A binder that has to cover exposed hydrophobic side chains must also satisfy the polar groups around them, which otherwise give up water and gain nothing. This site on a GreA/GreB family elongation factor from Desulfovibrionaceae posed that problem, with phenylalanine, proline and leucine lying among charged residues and open stretches of backbone.

Target sequence: MNNAPAITITAQDAERLESLLDSLSPDAFPQLEVLERELERAIIVEPDKIPPTVVTMNSVVRFKLRPSGAVHRLKLVYPRHSAAEGETVSILAPVGSALLGLAEGDEITWPNASGGTLQLVVDHIEYQPERSGNFEL

Starting nanobody sequence: QVQLVESGGGLVQPGGRLRLSCAASGFTSSLVNMQWYRQSPGTERELVAAIRLSDGRTDYGDSVKGRFTISRDNAKTTVYLEMNSLKPEDTATYYCSAFDEVLTYWGRGTQVTVSS

Folding the sequences together gives this model.
Amino acid sequence: MNNAPAITITAQDAERLESLLDSLSPDAFPQLEVLERELERAIIVEPDKIPPTVVTMNSVVRFKLRPSGAVHRLKLVYPRHSAAEGETVSILAPVGSALLGLAEGDEITWPNASGGTLQLVVDHIEYQPERSGNFEL
Amino acid sequence: QVQLVESGGGLVQPGGRLRLSCAASGFTSSLVNMQWYRQSPGTERELVAAIRLSDGRTDYGDSVKGRFTISRDNAKTTVYLEMNSLKPEDTATYYCSAFDEVLTYWGRGTQVTVSS
Repeated sequence: MNNAPAITITAQDAERLESLLDSLSPDAFPQLEVLERELERAIIVEPDKIPPTVVTMNSVVRFKLRPSGAVHRLKLVYPRHSAAEGETVSILAPVGSALLGLAEGDEITWPNASGGTLQLVVDHIEYQPERSGNFEL
Repeated sequence: QVQLVESGGGLVQPGGRLRLSCAASGFTSSLVNMQWYRQSPGTERELVAAIRLSDGRTDYGDSVKGRFTISRDNAKTTVYLEMNSLKPEDTATYYCSAFDEVLTYWGRGTQVTVSS
């Protein structure tokens, strides 16, 4: 049973993510089942109502991983992103699916593909499309 | 640093077959998934096939299901795309993609052209 608070997502992201998940088999992508569960219980708001401190699709996020201590600055993208300039993380990858809907300062832990655990802490959202007035991404 | 190198593209007649390969090297973390995408000029990239490296489960785009097969080698460092019953609509640049827990990687692409 998931005891974490429901994530908040935009209606636009929810619609696009639902369409993506309908087009894929959960067998091939390890995080789809988790993402589907999060979307089923998510709080959906209009893009102009999303808090500016929440990770949305196409946000650029600085976060820290444990136990490694690594710091990353990545753009959260849909898998068909044609411009791979700069570092990106796919919504289908374990870290990508974990980031969606977290707020600055939030921490999440999940099992990694190797059978251990990964933890991340959202440090800063450097760019959020909605905060910047970009609702067309 | 991770590199993905595609090979096996070329010119083929309709109804023909090709086999694409993608070799991964330079990874320090275990890769989780490898995929094939394709893109024709003026379109967005579309998923062609995906394989989960831990257990070999697969997924396919609707337009290629039944004609294309993705597979992996025993070392989980190379994936293949067997393309059968090729159509002119399959003409595209085919890109290999992979992700580990964090990062997504892309190859440079290999051209497949299906025409008489």

Residues are numbered sequentially along each chain, not by an antibody scheme. All structures and binding changes described here were predicted by computation, and none was measured.

In the starting model, the nanobody's CDR1 and CDR2 loops met the target stretch from Leu24 to Pro30. In CDR3, Phe99 lay between target Phe29 and residues Leu92 to Pro94, while binder Val102 and Leu103 reached target His72 and Leu74. In the framework, Tyr37 rested on target Pro79, and Glu44 formed a salt bridge with target Arg80. This nanobody was the first working design, the best so far, on which each variant was built and against which it was compared.

The first variant changed leucine 103 to histidine in CDR3 and scored about level with the working design. Histidine lay against target Leu74 as leucine had, suggesting that this contact did not require a purely aliphatic side chain. Leucine was kept.

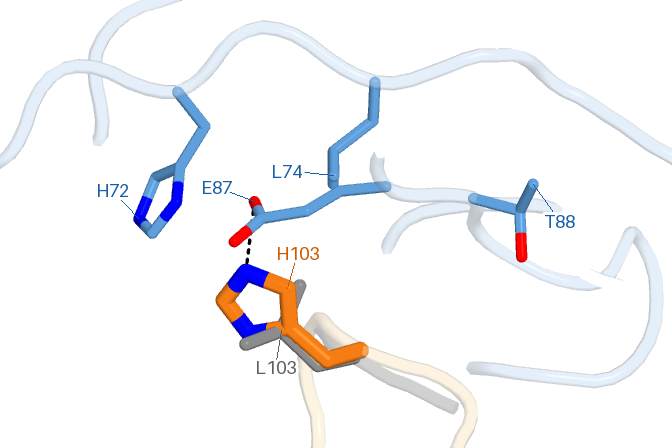
Leucine 103 to histidine near target His72, Leu74 and Thr88, with the old side chain in gray, the new one in orange and target residues in blue. Here and below, any dashes link polar atoms that lie close in one sampled model; the text follows the consensus of the predictions, so the two can differ.

Phenylalanine 99 to alanine, together with leucine 103 to isoleucine, scored far below the working design. The phenyl ring had touched target Phe29, Leu92, Ala93 and Pro94, whereas the variant could not be placed reliably on the target. Alanine may have left that hydrophobic space unfilled, although the two mutations were not tested separately.

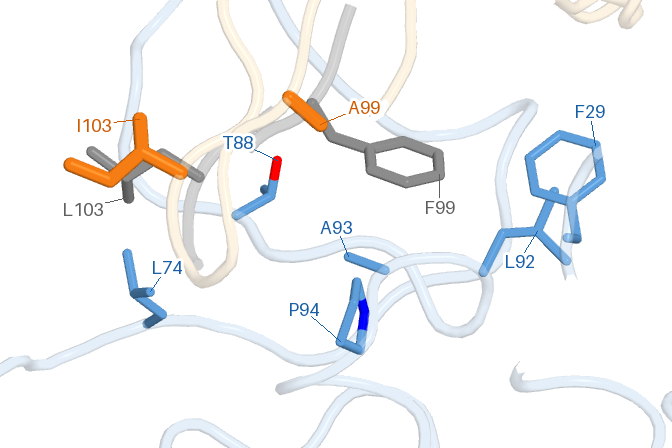
Phenylalanine 99 to alanine and leucine 103 to isoleucine, with target Phe29, Leu74, Leu92 and Pro94.

Pairing phenylalanine 99 to tyrosine with valine 102 to histidine also gave a score far below the working design. Binder Val102 had rested against target His72 and Val95, but the new complex was too uncertain to assign contacts. Both mutations brought larger, more polar groups to mostly nonpolar surfaces, so either could have been responsible.

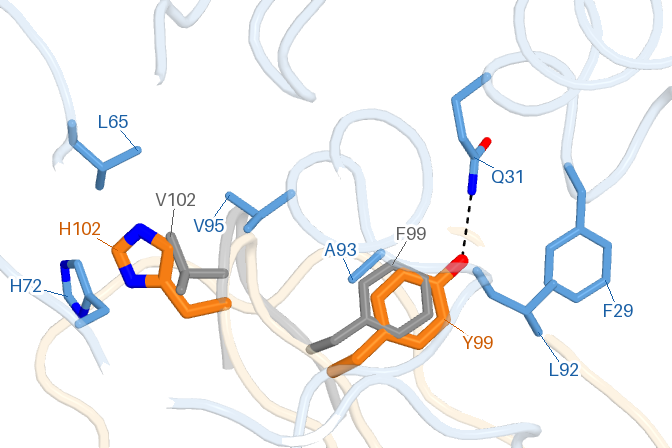
Phenylalanine 99 to tyrosine and valine 102 to histidine, with target Phe29, His72, Leu92 and Val95.

A variant carrying glutamate 101 to tyrosine and leucine 103 to serine scored far below the working design. In CDR3, Glu101 had contacted target Pro94, Asn112, Ala113 and Leu118, hydrogen bonding to the Ala113 backbone and pairing its own backbone with that of target Val95. No dependable binding mode emerged afterward. The bulky ring may have disturbed this arrangement, and serine had little surface to offer target Leu74.

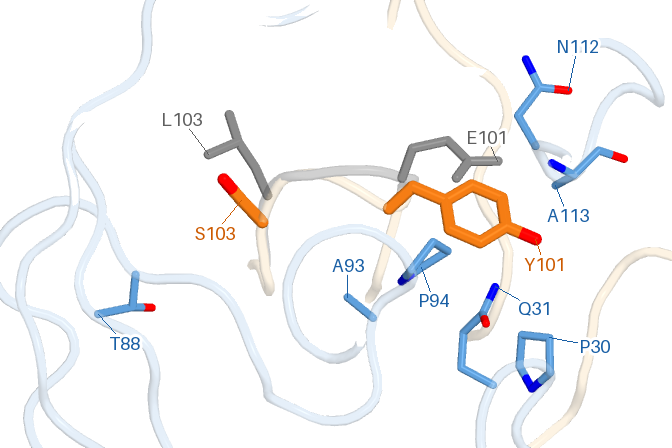
Glutamate 101 to tyrosine and leucine 103 to serine, laid onto the earlier design's pose near target Thr88, Pro94, Asn112 and Ala113.

In CDR1, asparagine 33 to leucine with glutamine 35 to asparagine scored below the working design. Leucine touched target Phe29 but gave up the hydrogen bond to the backbone of target Ala28, and binder Phe99 lost contact with target Pro94. Position 35 only grazed the target in either form. Trading a hydrogen bond for hydrophobic contact was a plausible source of the loss.

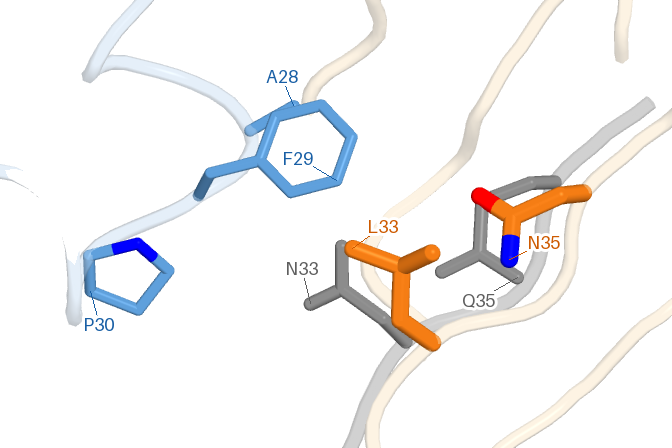
Asparagine 33 to leucine and glutamine 35 to asparagine, with target Ala28, Phe29 and Pro30.

Changing arginine 57 to lysine in CDR2 left the score essentially unchanged. Lysine stayed against target Asp27 without retaining the salt bridge. Meanwhile, binder Arg52 gained a hydrogen bond to that aspartate's backbone, and framework Trp106 reached target Ser82, perhaps compensating. Arginine stayed in the working design.

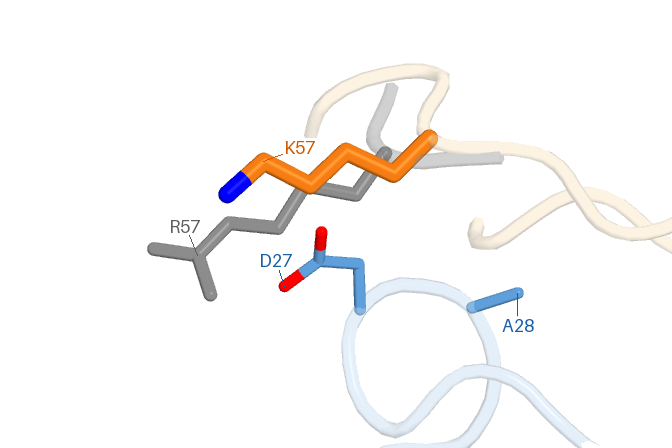
Arginine 57 to lysine beside target Asp27 and Ala28.

Valine 32 to phenylalanine in CDR1, combined with aspartate 100 to asparagine in CDR3, scored below the working design. Valine had sat on target Pro30, whereas the ring met target Pro94. Position 100 remained at the margin of target Ala93 and Pro94. The larger side chain may have fitted less well, but the lost charge could also have mattered.

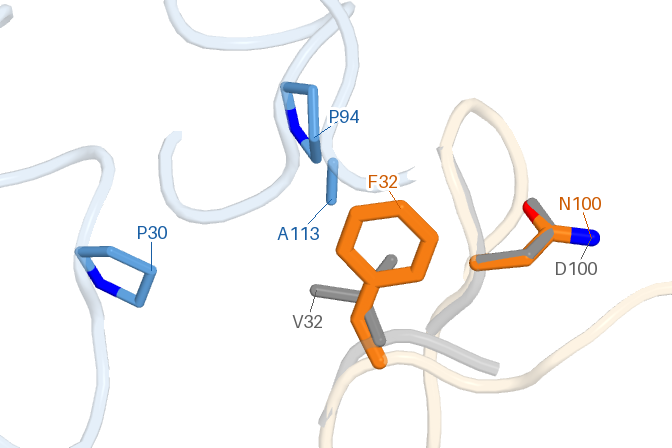
Valine 32 to phenylalanine and aspartate 100 to asparagine, with target Pro30, Pro94 and Ala113.

Aspartate 59 to asparagine in CDR2 scored above the working design. The amide kept the contacts with target Leu24 and Ser25, including the hydrogen bond to the Ser25 backbone, and added target Phe29. A neutral group of similar shape probably cost less to bury beside these hydrophobic residues than a carboxylate.

The neighbors shifted too. Binder Arg52 bonded to the backbone of target Asp27, and binder Arg57 and Phe99 reached target Ala28 and Pro30, respectively. Among the losses were the contact of binder Leu47 with target Phe29 and the hydrogen bond from binder Thr104 to target Ser90. This variant became the working design.

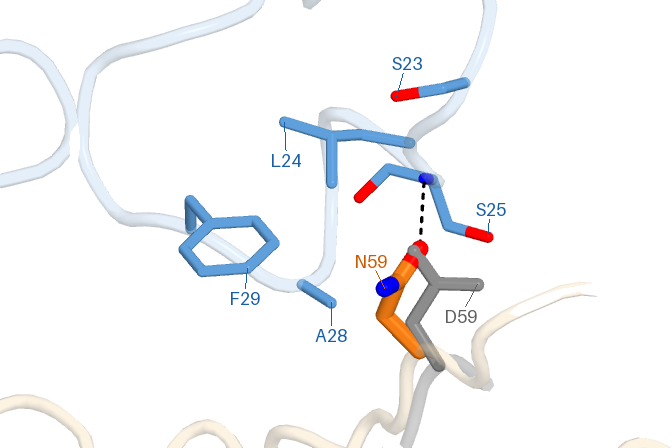
Aspartate 59 to asparagine, with target Leu24, Ser25 and Phe29.

On that background, arginine 57 to lysine plus valine 102 to isoleucine scored below the working design. Lysine again lacked the salt bridge to target Asp27 and also lost target Ala28, while isoleucine touched the same target residues as valine: Leu65, His72 and Val95. Hydrogen bonds were both lost and gained elsewhere. Lysine alone had been neutral earlier, which hinted at crowding by isoleucine, but the changed background left this uncertain.

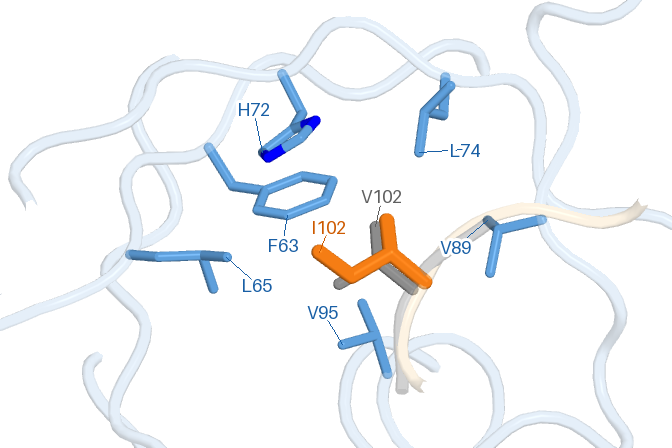
Valine 102 to isoleucine among target Leu65, His72, Leu74 and Val95.

With phenylalanine 99 to isoleucine and aspartate 100 to serine, the score fell far below that of the working design. Isoleucine retained target Leu92 and Ala93 but lost Phe29, Pro30 and Pro94, and binder Asn59 also parted from target Phe29. Serine, like aspartate, hardly met the target. A short, branched side chain seemed a poor substitute for the ring, though an effect of serine on the loop could not be excluded.

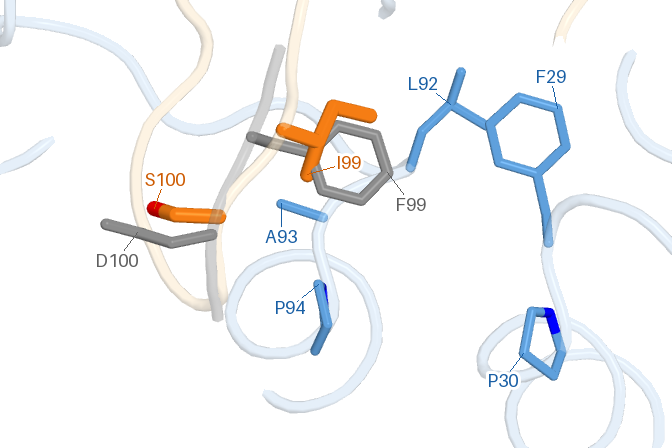
Phenylalanine 99 to isoleucine and aspartate 100 to serine, with target Phe29, Pro30, Leu92, Ala93 and Pro94.

Two CDR2 mutations, arginine 52 to asparagine and aspartate 55 to asparagine, together scored above the working design. Binder Asn52 still touched target Ala28 but lacked arginine's hydrogen bond to the backbone of target Asp27. Position 55, previously without a steady contact, now brushed that aspartate. Binder Asn33 gained target Phe29, binder Val32 moved from target Pro30 to Ala113, and binder Arg57 lost its salt bridge.

These contacts did not clearly explain the gain. Compact, neutral side chains may have settled more easily against the target loop, but neither mutation could be credited alone. Both joined Asn59 in the working design.

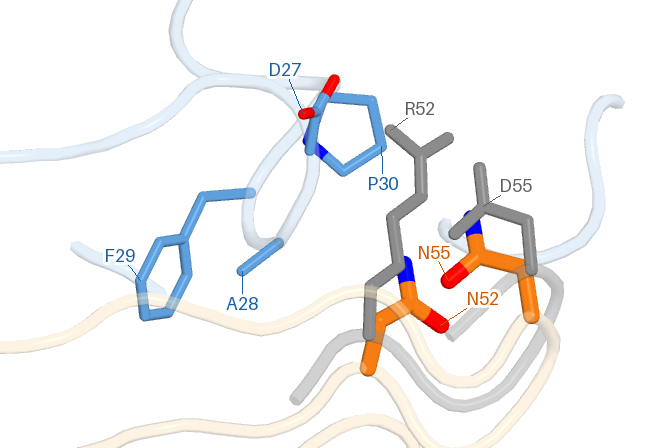
Arginine 52 to asparagine and aspartate 55 to asparagine, along target Asp27 to Pro30.

Asparagine 33 to arginine with leucine 103 to alanine scored far below this working design. Asparagine had bonded to the backbone of target Ala28 and touched Phe29, and leucine had covered target Leu74. The variant's placement was unreliable, so a poor fit for the long, charged arginine and lost packing at alanine remained conjectures.

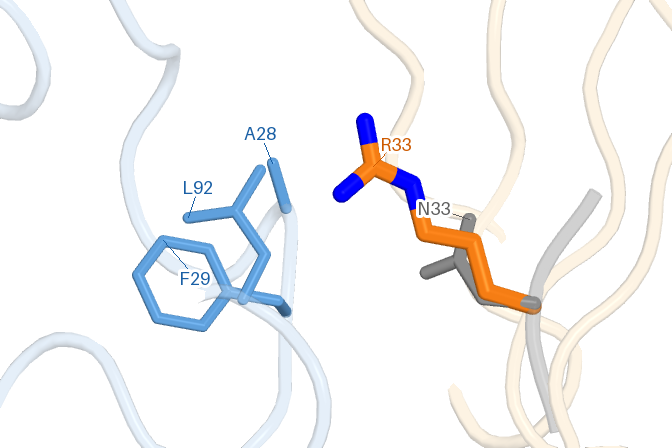
Asparagine 33 to arginine near target Ala28, Phe29 and Leu92.

The combination of asparagine 33 to valine and valine 102 to threonine scored below the working design. Like leucine before it, valine at position 33 touched target Phe29 without bonding to Ala28, which strengthened the case for that hydrogen bond. Threonine kept target His72 and Val95, although its hydroxyl may have been costly to bury there.

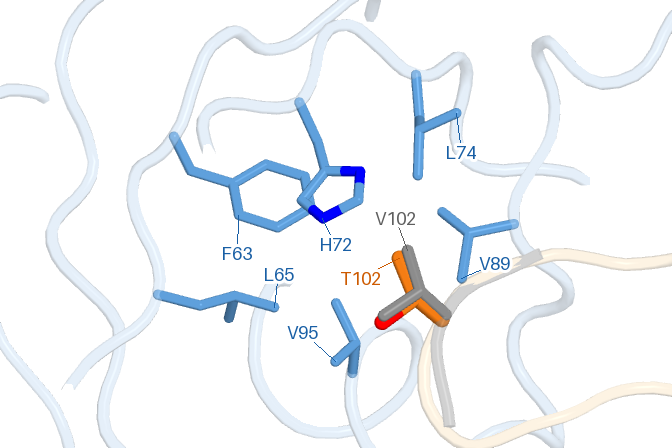
Valine 102 to threonine among target Phe63, His72, Leu74 and Val95.

Phenylalanine 99 to methionine with leucine 103 to tyrosine scored roughly on a par with the working design. Methionine held target Leu92 and Ala93 but lost Phe29 and Pro94. Tyrosine kept target Leu74, added His72 and Gly86, and hydrogen bonded to the histidine. Isoleucine at position 99 had lost similar contacts in a variant that fared much worse, so tyrosine may have compensated here, or flexible methionine may have fitted more easily. Neither mutation was carried forward.

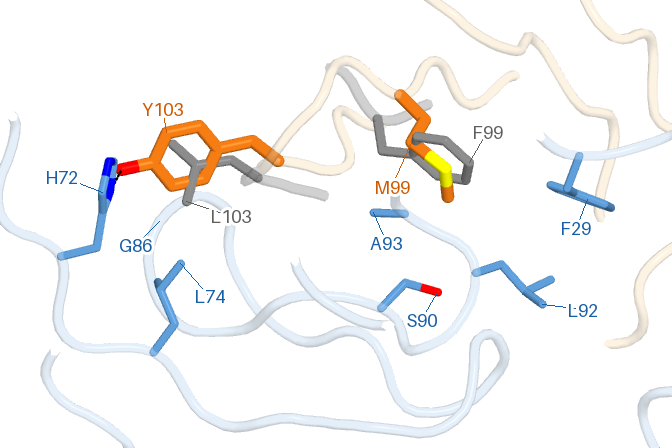
Phenylalanine 99 to methionine and leucine 103 to tyrosine, with target Phe29, His72, Leu74, Gly86 and Leu92.

The single mutation asparagine 52 to tyrosine scored far below the working design. Tyrosine kept target Ala28 and added Pro30, so the contacts alone did not account for the drop. A broad, rigid ring may have been harder to accommodate than either small asparagine or flexible arginine.

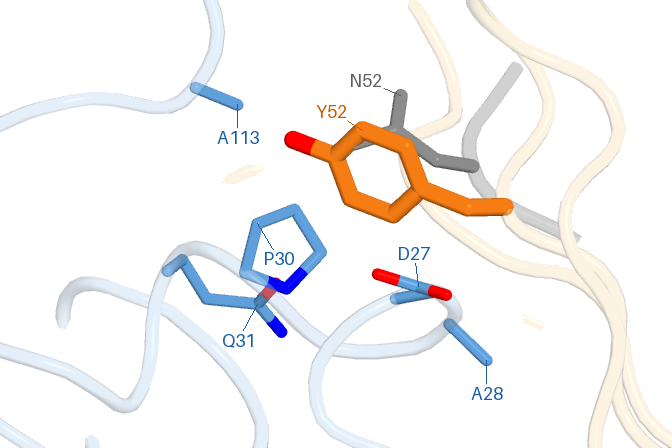
Asparagine 52 to tyrosine, with target Asp27, Ala28 and Pro30.

Asparagine 52 to glutamate alongside asparagine 55 to valine likewise put the score far below the working design. Glutamate still met target Ala28, while valine made no lasting contact. Binder Val32 lost target Ala113, and binder Asn59 lost target Phe29. Repulsion between glutamate and nearby target Asp27 was a reasonable explanation, though valine may have contributed.

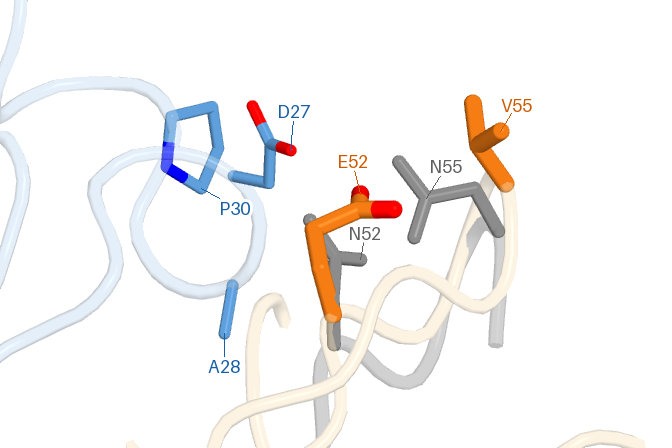
Asparagine 52 to glutamate and asparagine 55 to valine, with target Asp27, Ala28 and Pro30.

The best design overall therefore carried three CDR2 mutations: arginine 52 to asparagine, aspartate 55 to asparagine and aspartate 59 to asparagine. It scored far above the starting nanobody in predicted binding, and its interface was modelled with confidence.

Final sequence: QVQLVESGGGLVQPGGRLRLSCAASGFTSSLVNMQWYRQSPGTERELVAAINLSNGRTNYGDSVKGRFTISRDNAKTTVYLEMNSLKPEDTATYYCSAFDEVLTYWGRGTQVTVSS

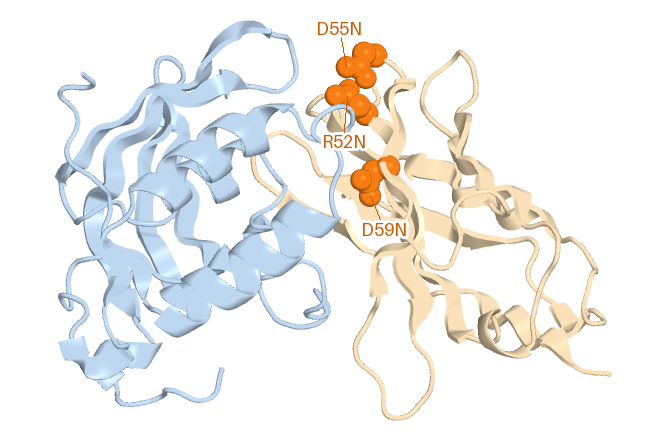
The final complex, with the target in pale blue, the binder in pale orange and the side chains that differ from the start as orange spheres.

Taken together, the predictions favored a hydrophobic CDR3 center flanked by neutral amides. On the binder, that meant Phe99 spanning target Phe29 and Leu92 to Pro94, Glu101 beside target Pro94 and Asn112 with its backbone bonded to Val95, and a compact, nonpolar Val102. Position 103 was more permissive, accepting histidine or, alongside Met99, tyrosine against target Leu74. The framework contacts of Tyr37 and Glu44 were present in the final design but were never tested by mutation.

Along the target loop from Leu24 to Pro30, the predictions favored binder Asn33 and Asn59, each bonding to the backbone while touching target Phe29, together with the Asn52 and Asn55 pair. A salt bridge to target Asp27 appeared dispensable. The clearest choice to avoid was tyrosine at binder position 52. Paired mutations also argued, less directly, against glutamate at 52, replacing Asn33, alanine, isoleucine or tyrosine at 99, aromatic rings at 32 or 101, and larger or more polar side chains at 102.